# Nanobody substitutions against an ATP synthase epsilon chain

The target is the ATP synthase epsilon chain from Planctomycetota.

Target sequence: MAGLRCIVVTPERKVLEETADAVTVPLPDGELGIYPLHAPLIGRLGAGELRVRQGEKLRRFYVEGGFVEVLNDVVSVVTTRALTVRELAPDVLHQQLEQVIQTRAAGDEAIAERNAQAARLRAMLRIARRGE

Starting nanobody, numbered sequentially: QVQLVESGGGLVQAGGSLRLSCAASGFTSRILVMGWYRQAPGKQRELVAAINKDGNTLYADFVKGRFTISRGNAKNTVYLQMNSLSVEDTAVYYCATLAEDRGTSDFDLYWGQGTQVTVSS

Predicted starting complex, target first:
């Protein structure tokens, strides 16, 4: 079985370095599925679910922006944050989202930051609900 | 041991330019990607630009053509030319590289200490 080498890193640690059959990464406006012999690319990583498939195993992570590189069957995900489904607590995330939505922000930059934070929390909640 | 040293930061007036440099040393054989991130006070660290070993580049949307990332031929050096700077560009800028660890042949992410860029109005 031909495979990928999947590398996931944050500024704090290497989260994963393993072989994989396929990797799905979040983009700002969708998802990208990566299989062996994928064409070279470097692309902007969105906030959302990273999936790493190895046979019957499927690993899921929330990732929070950065970039992805694919070259010679090496998939490199460099992100500021990577969380497992176990690290995503739905009740806490829901409470945090309610607080962010109720925050008063003045000015275009502050409003954009509040909206970005809410979007990240919504993405985490979607992943937490899927992860069983 | 792997080291990244940034330089070129400082104080600049809005509309001005700065050129950041990052020199990487201590790597054995393979650097996959080099890039620049920034972090303003109270904000998350965010990607600015990245370049891989083949010269392919990626820029964040907020760059809007103002910045250019490039690689030097020697010493695994990366540059960030920043033009048309505004107050919103004020941040600590970090060089980062995804590279092979000499001892394990695994890849890891390495960060510099950062260089301050301050844009005054």
């Amino acid at each position: 079985m031909a495979g990928l080498r999947c590398i996931v890193v944050t500024p704090e640690r290497k989260v994963l370095e393993e072989t994989a059959d396929a990797v799905t990464v979040p983009l700002p406006d969708g998802e990208l599925g990566i299989y062996p012999l994928h064409a070279p690319l470097i692309g902007r990583l969105g906030a959302g679910e990273l999936r790493v498939r190895q046979g019957e195993k499927l690993r899921r992570f929330y990732v929070e922006g950065g970039f992805v590189e694919v070259l010679n069957d090496v998939v490199s995900v460099v992100t500021t944050r990577a969380l497992t489904v176990r690290e995503l607590a739905p009740d806490v995330l829901h409470q945090q989202l309610e607080q962010v939505i109720q925050t008063r922000a003045a000015g275009d930059e502050a409003i954009a930051e509040r909206n970005a934070q809410a979007a990240r929390l919504r993405a985490m909640l979607r992943i937490a609900r899927r992860g069983e | 041991q792997v080291q990244l040293v940034e330089s070129g930061g400082g104080l600049v007036q809005a509309g001005g330019s700065l050129r950041l440099s990052c020199a990487a040393s201590g790597f054995t054989s393979r650097i996959l990607v080099m890039g620049w991130y920034r972090q303003a006070p109270g904000k998350q660290r965010e990607l600015v630009a990245a370049i891989n070993k083949d010269g392919n580049t990626l820029y964040a949307d907020f760059v809007k053509g103002r910045f250019t990332i490039s690689r030097g031929n020697a010493k695994n050096t990366v540059y960030l030319q920043m033009n048309s700077l505004s107050v919103e560009d004020t941040a600590v800028y970090y060089c980062a590289t995804l590279a092979e660890d000499r001892g394990t042949s695994d890849f890891d992410l390495y960060w510099g200490q950062g260089t301050q860029v301050t844009v005054s109005s």

Nothing here has been made or measured; all structures and binding effects are computed predictions.

## L32H and L58V

Binder L32 in CDR1 grazes target E69 and S76, while L58 in CDR2 rests on target I42, G43, R44 and F67. Do these substitutions weaken or strengthen the predicted grip?

They strengthen it, and this candidate becomes the parent for subsequent changes. H32 remains peripheral, and the shorter V58 keeps its partners except target F67. Neither substitution can be credited alone.

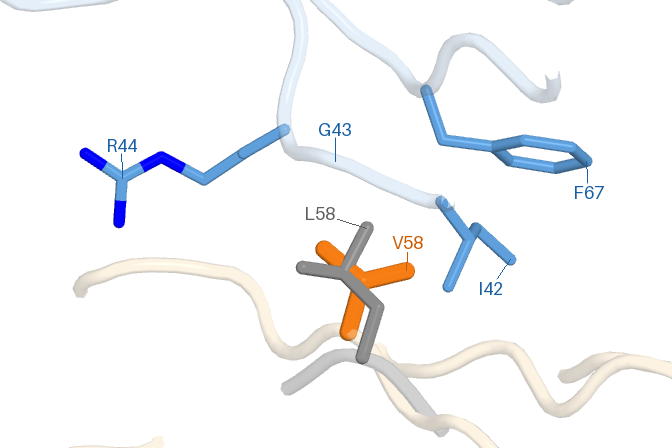
L58V, with the old side chain gray, the new one orange, and target I42, G43, R44 and F67 blue. The close-ups each come from a single predicted structure, whose polar contacts are dashed; the text goes by what most predictions agree on, which may be fewer bonds.

## D106Y and L109N

In CDR3, D106 lies near the similarly charged target E17, and L109 contacts target V9. Is the pair's modelled effect enhancing, neutral or detrimental?

Strongly detrimental, so the parent stays. Y106 meets target E17, and N109 still reaches target V9. Losing the loop's charge or setting a polar amide against valine could be responsible.

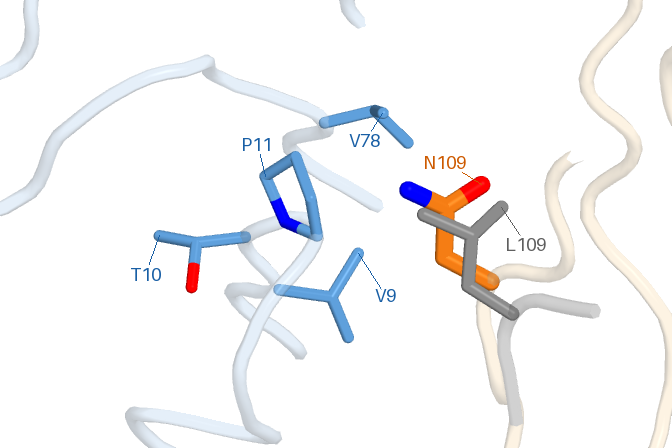
L109N beside target V9, T10, P11 and V78.

## T57S and Y59H

In CDR2, T57 brushes target I42 and Y59 brushes target R44. Is this candidate predicted to bind more tightly or more loosely than the parent?

Neither, and the parent is retained. Both contacts remain marginal, which may explain the tolerance.

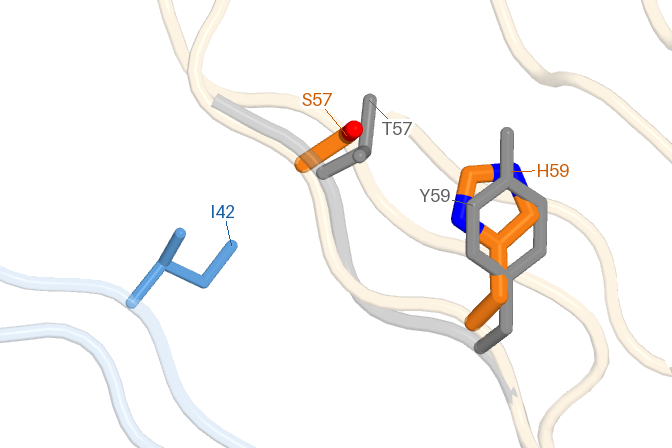
T57S and Y59H with target I42.

## L109H

Binder L109 sits against target V9. Is predicted binding preserved, improved or reduced with histidine there?

Reduced, so leucine stays. H109 keeps that contact, reaches target R13 and hydrogen-bonds to the target T10 backbone, while binder V58 loses target R44. The added contacts apparently cannot make up for a less hydrophobic side chain.

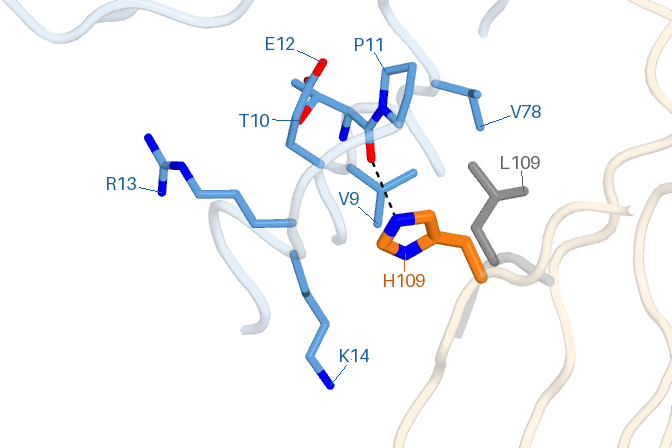
L109H among target V9, T10, R13 and their neighbours.

## H32Y and D108I

Binder H32 skims target E69 and L71, and D108 in CDR3 forms a salt bridge with target K14. True or false: this candidate is expected to bind less tightly than the parent?

True, and it is dropped. Y32 settles against target L71 and V74, but I108 has no stable partner. The lost charge pair may outweigh the new packing.

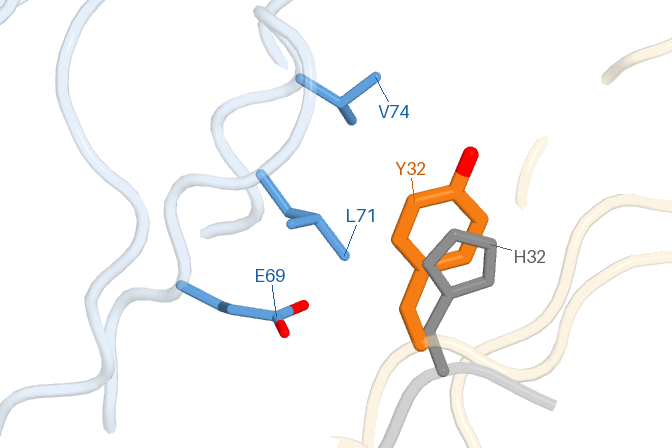
H32Y with target E69, L71 and V74.

## V58I and F107Y

Binder V58 contacts target I42, G43 and R44. F107 in CDR3 lies against target R5, I7 and V74, with backbone hydrogen bonds to target K14 and E17. Would these substitutions help or hurt the modelled interaction?

Neither, really, so the parent stands. I58 adds target F67, while Y107 keeps the ring's packing but loses the bond to target E17. Both changes largely conserve side-chain character.

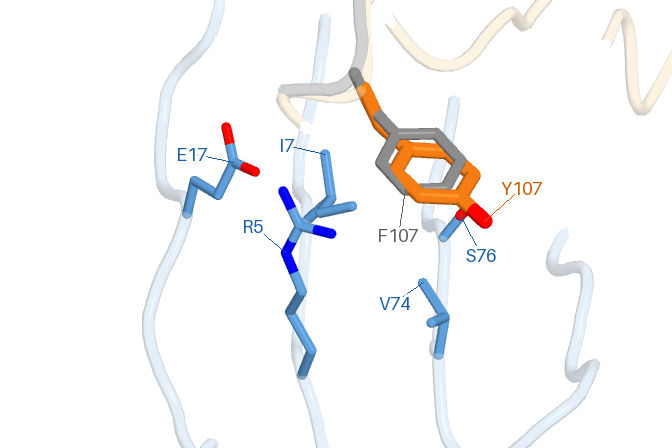
F107Y with target R5, I7, E17, V74 and S76.

## H32N

Binder H32 has only glancing contact with target E69 and L71. Does asparagine weaken or strengthen the predicted grip?

The grip is essentially unchanged, and the parent stays. N32 is just as peripheral, although binder D108 loses its salt bridge to target K14.

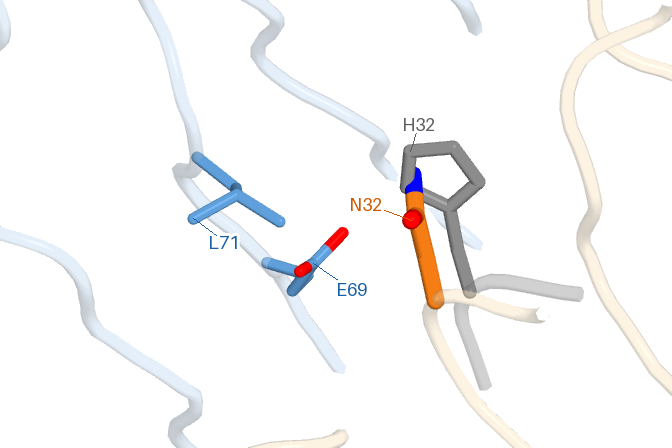
H32N near target E69 and L71.

## H32N and N56G

The same substitution now accompanies one at N56, a CDR2 residue grazing target I42. Is the computed effect on affinity enhancing, neutral or detrimental?

Enhancing, and both enter the parent. Neither new residue gains contacts, but binder N52 now meets target I42, and binder D106 meets target E17. Since H32N alone is neutral, the gain points to N56G or the combination. Glycine may let CDR2 turn more comfortably.

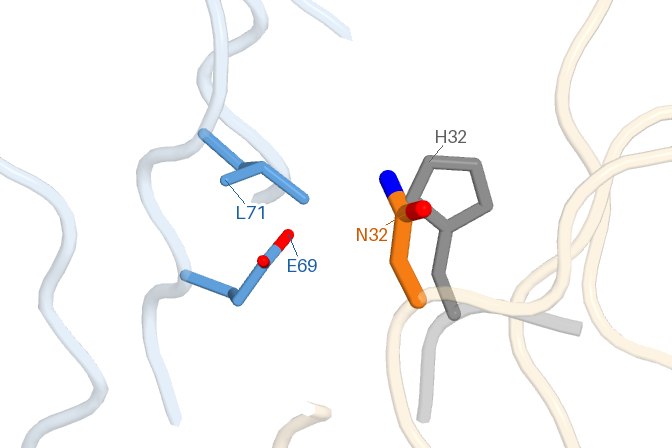
H32N in the paired candidate, with target E69 and L71.

## N52W

N52 in CDR2 rests against target I42. Is the tryptophan candidate a tighter or looser binder in the prediction?

Far looser, and it is discarded. W52 cannot be placed reliably, so its contacts are unknown. The large ring plausibly exceeds the available space.

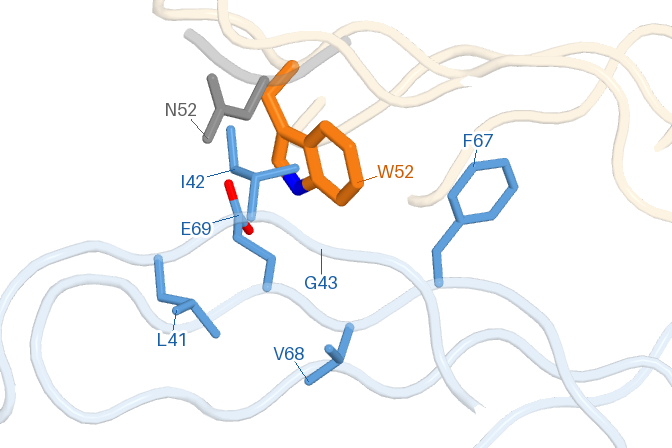
N52W with target I42, F67, E69 and nearby residues.

## I51L and D108I

I51 in CDR2 brushes target I42, and binder D108 now packs against target K14. Is modelled binding preserved, improved or reduced?

Reduced, leaving the parent in place. L51 stays marginal, I108 loses steady contact, and binder V58 loses target R44. Both candidates containing D108I suffer, suggesting that an acid suits the nearby lysine, though neither isolates it.

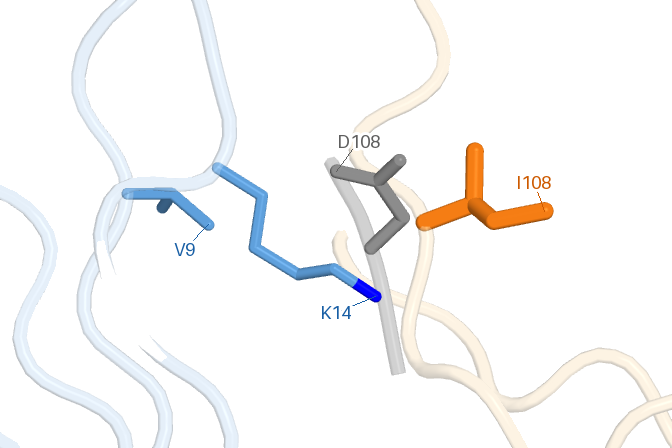
D108I with target V9 and K14.

## R30L and G56H

R30 in CDR1 skims target N72, and binder G56 skims target I42. True or false: this candidate is predicted to bind less tightly?

True, by a large margin, so neither is kept. L30 has no stable contact and H56 remains marginal, while binder N52 loses target I42 and binder V58 loses target F67. Replacing glycine may distort CDR2, but R30L could contribute.

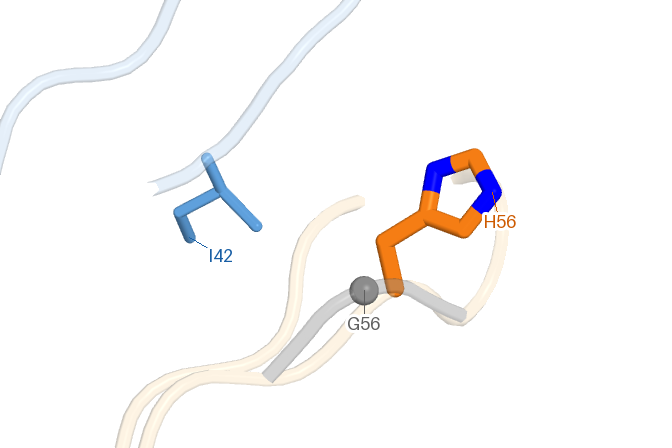
G56H beside target I42.

## D106Y

In this parent, D106 forms a salt bridge with target R5 and touches target E17. Would tyrosine help or hurt predicted binding?

Hurt, so aspartate stays. Y106 still touches target E17, but the bridge disappears. Attraction to the target's basic residues probably matters more than relief from the neighbouring acid.

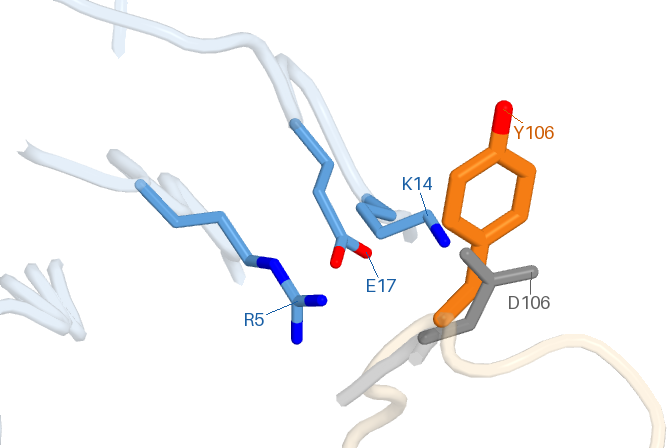
D106Y with target R5, K14 and E17.

## F107Q

Binder F107 lies against target R5, I7 and V74, and its backbone bonds to target K14. Does glutamine weaken or strengthen the computed grip?

It weakens it, and phenylalanine is retained. Q107 makes backbone hydrogen bonds to target K14 and E17 but packs only against target I7. The ring's broad surface seems to be what is missed.

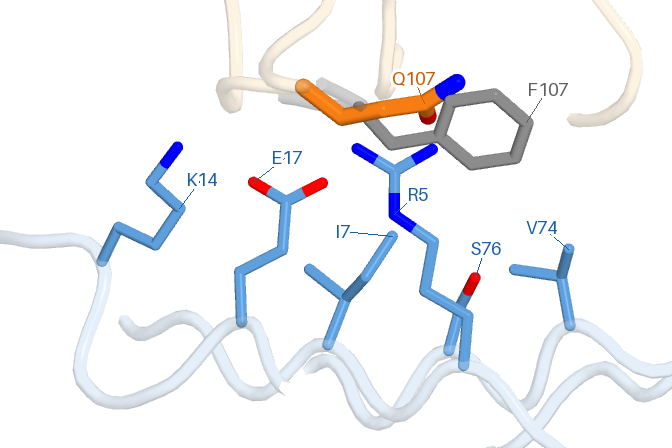
F107Q with target R5, I7, K14, E17, V74 and S76.

## F107Y and L109H

Binder F107 covers target R5, I7 and V74, and L109 meets target V9. Is changing both predicted to be enhancing, neutral or detrimental?

Severely detrimental, so the parent remains. Y107 preserves the packing, and H109 again adds target R13 and a bond to the target T10 backbone. Its earlier result makes L109H the likelier cause, but the contacts do not explain so large a loss.

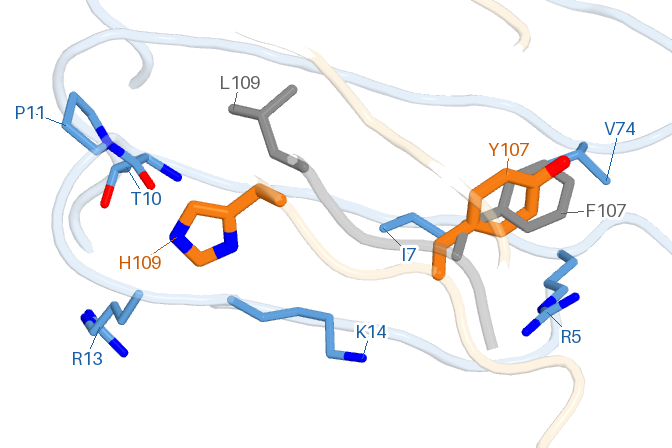
F107Y and L109H with target residues including R5, I7, T10 and R13.

## R30Q and N32H

Binder R30 lightly touches target N72, as N32 does target E69 and L71. Is this candidate's expected binding tighter or looser?

About equal, and the parent is kept. Neither new residue holds a steady contact, suggesting that these CDR1 positions contribute little directly.

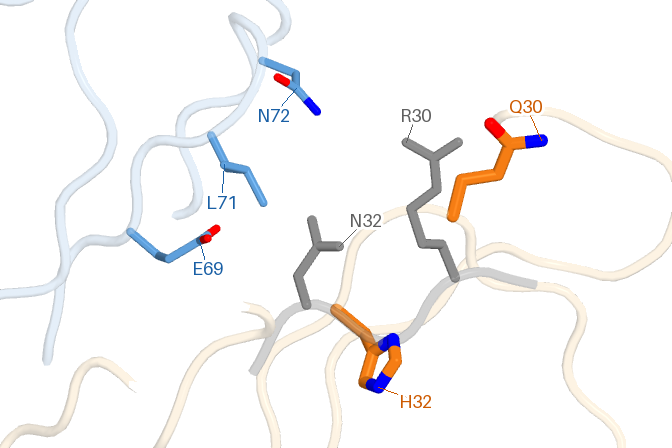
R30Q and N32H with target E69, L71 and N72.

## A99G

A99 in CDR3 has no lasting contact with the target. Is predicted binding preserved, improved or reduced without its methyl group?

Improved, making this the new parent. G99 also lacks a partner, but binder D106 gains a salt bridge to target K14 and binder L109 reaches target V78. Some loop contacts with target R5, E17 and V74 are lost. Glycine may allow CDR3 to settle differently.

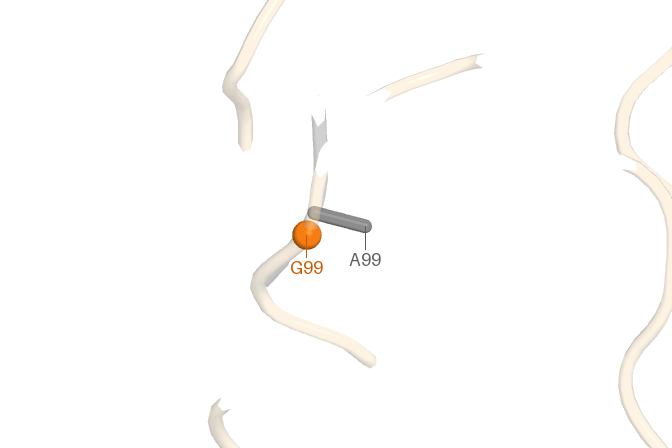
A99G, with no target residue close enough to draw.

## Y59L

Binder Y59 now makes a backbone hydrogen bond to target R44. True or false: leucine loosens predicted binding?

False; it is roughly equal, and the parent stays. L59 only grazes target R44, while binder N32 gains contact with target E69. The aromatic ring appears dispensable here.

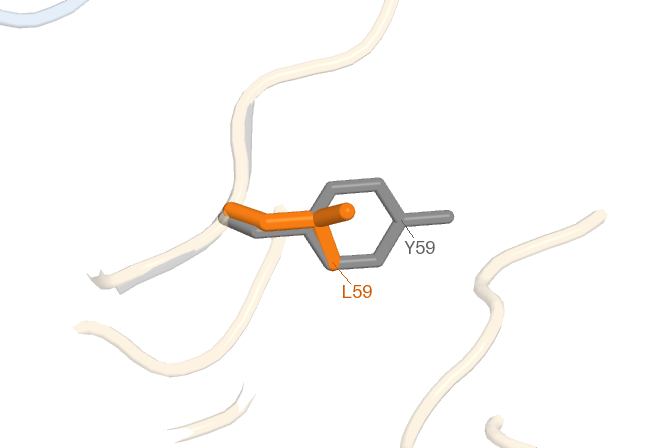
Y59L, with no target residue near enough to show.

## What the predictions favor

The best design is the A99G candidate, which carries L32N, N56G, L58V and A99G relative to the start. It is predicted to bind far better, with a confidently modelled interface.

Final sequence: QVQLVESGGGLVQAGGSLRLSCAASGFTSRINVMGWYRQAPGKQRELVAAINKDGGTVYADFVKGRFTISRGNAKNTVYLQMNSLSVEDTAVYYCATLGEDRGTSDFDLYWGQGTQVTVSS

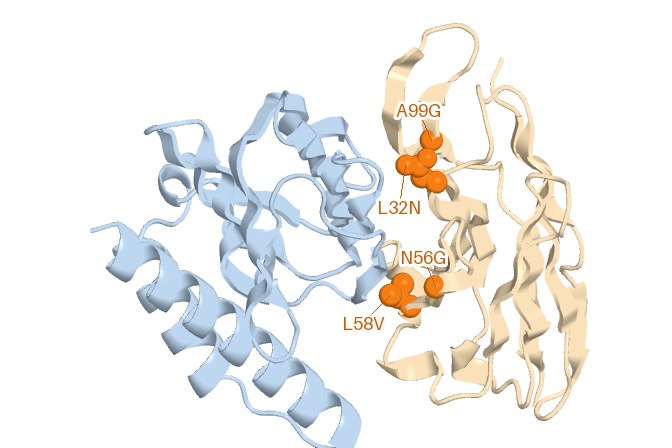
The final complex, with the target pale blue, the binder pale orange and the substituted side chains as orange spheres.

Two patches carry the interface. Binder V33, L47, A50, N52 and V58 cover the surface around target I42 and F67, with binder D61 forming a salt bridge to target R44. Binder L98, F107, L109 and W111 cover target I7, V9, P11 and V78.

The predictions favor an aromatic ring at binder position 107, leucine at 109, and acids at 106 and probably 108, near the target's basic residues. Position 58 accepts valine or isoleucine, while glycine at 99 and probably 56 seems to help indirectly. They disfavor tryptophan at 52, glutamine at 107, polar replacements at 109, and trading the CDR3 aspartates for bulky neutral residues.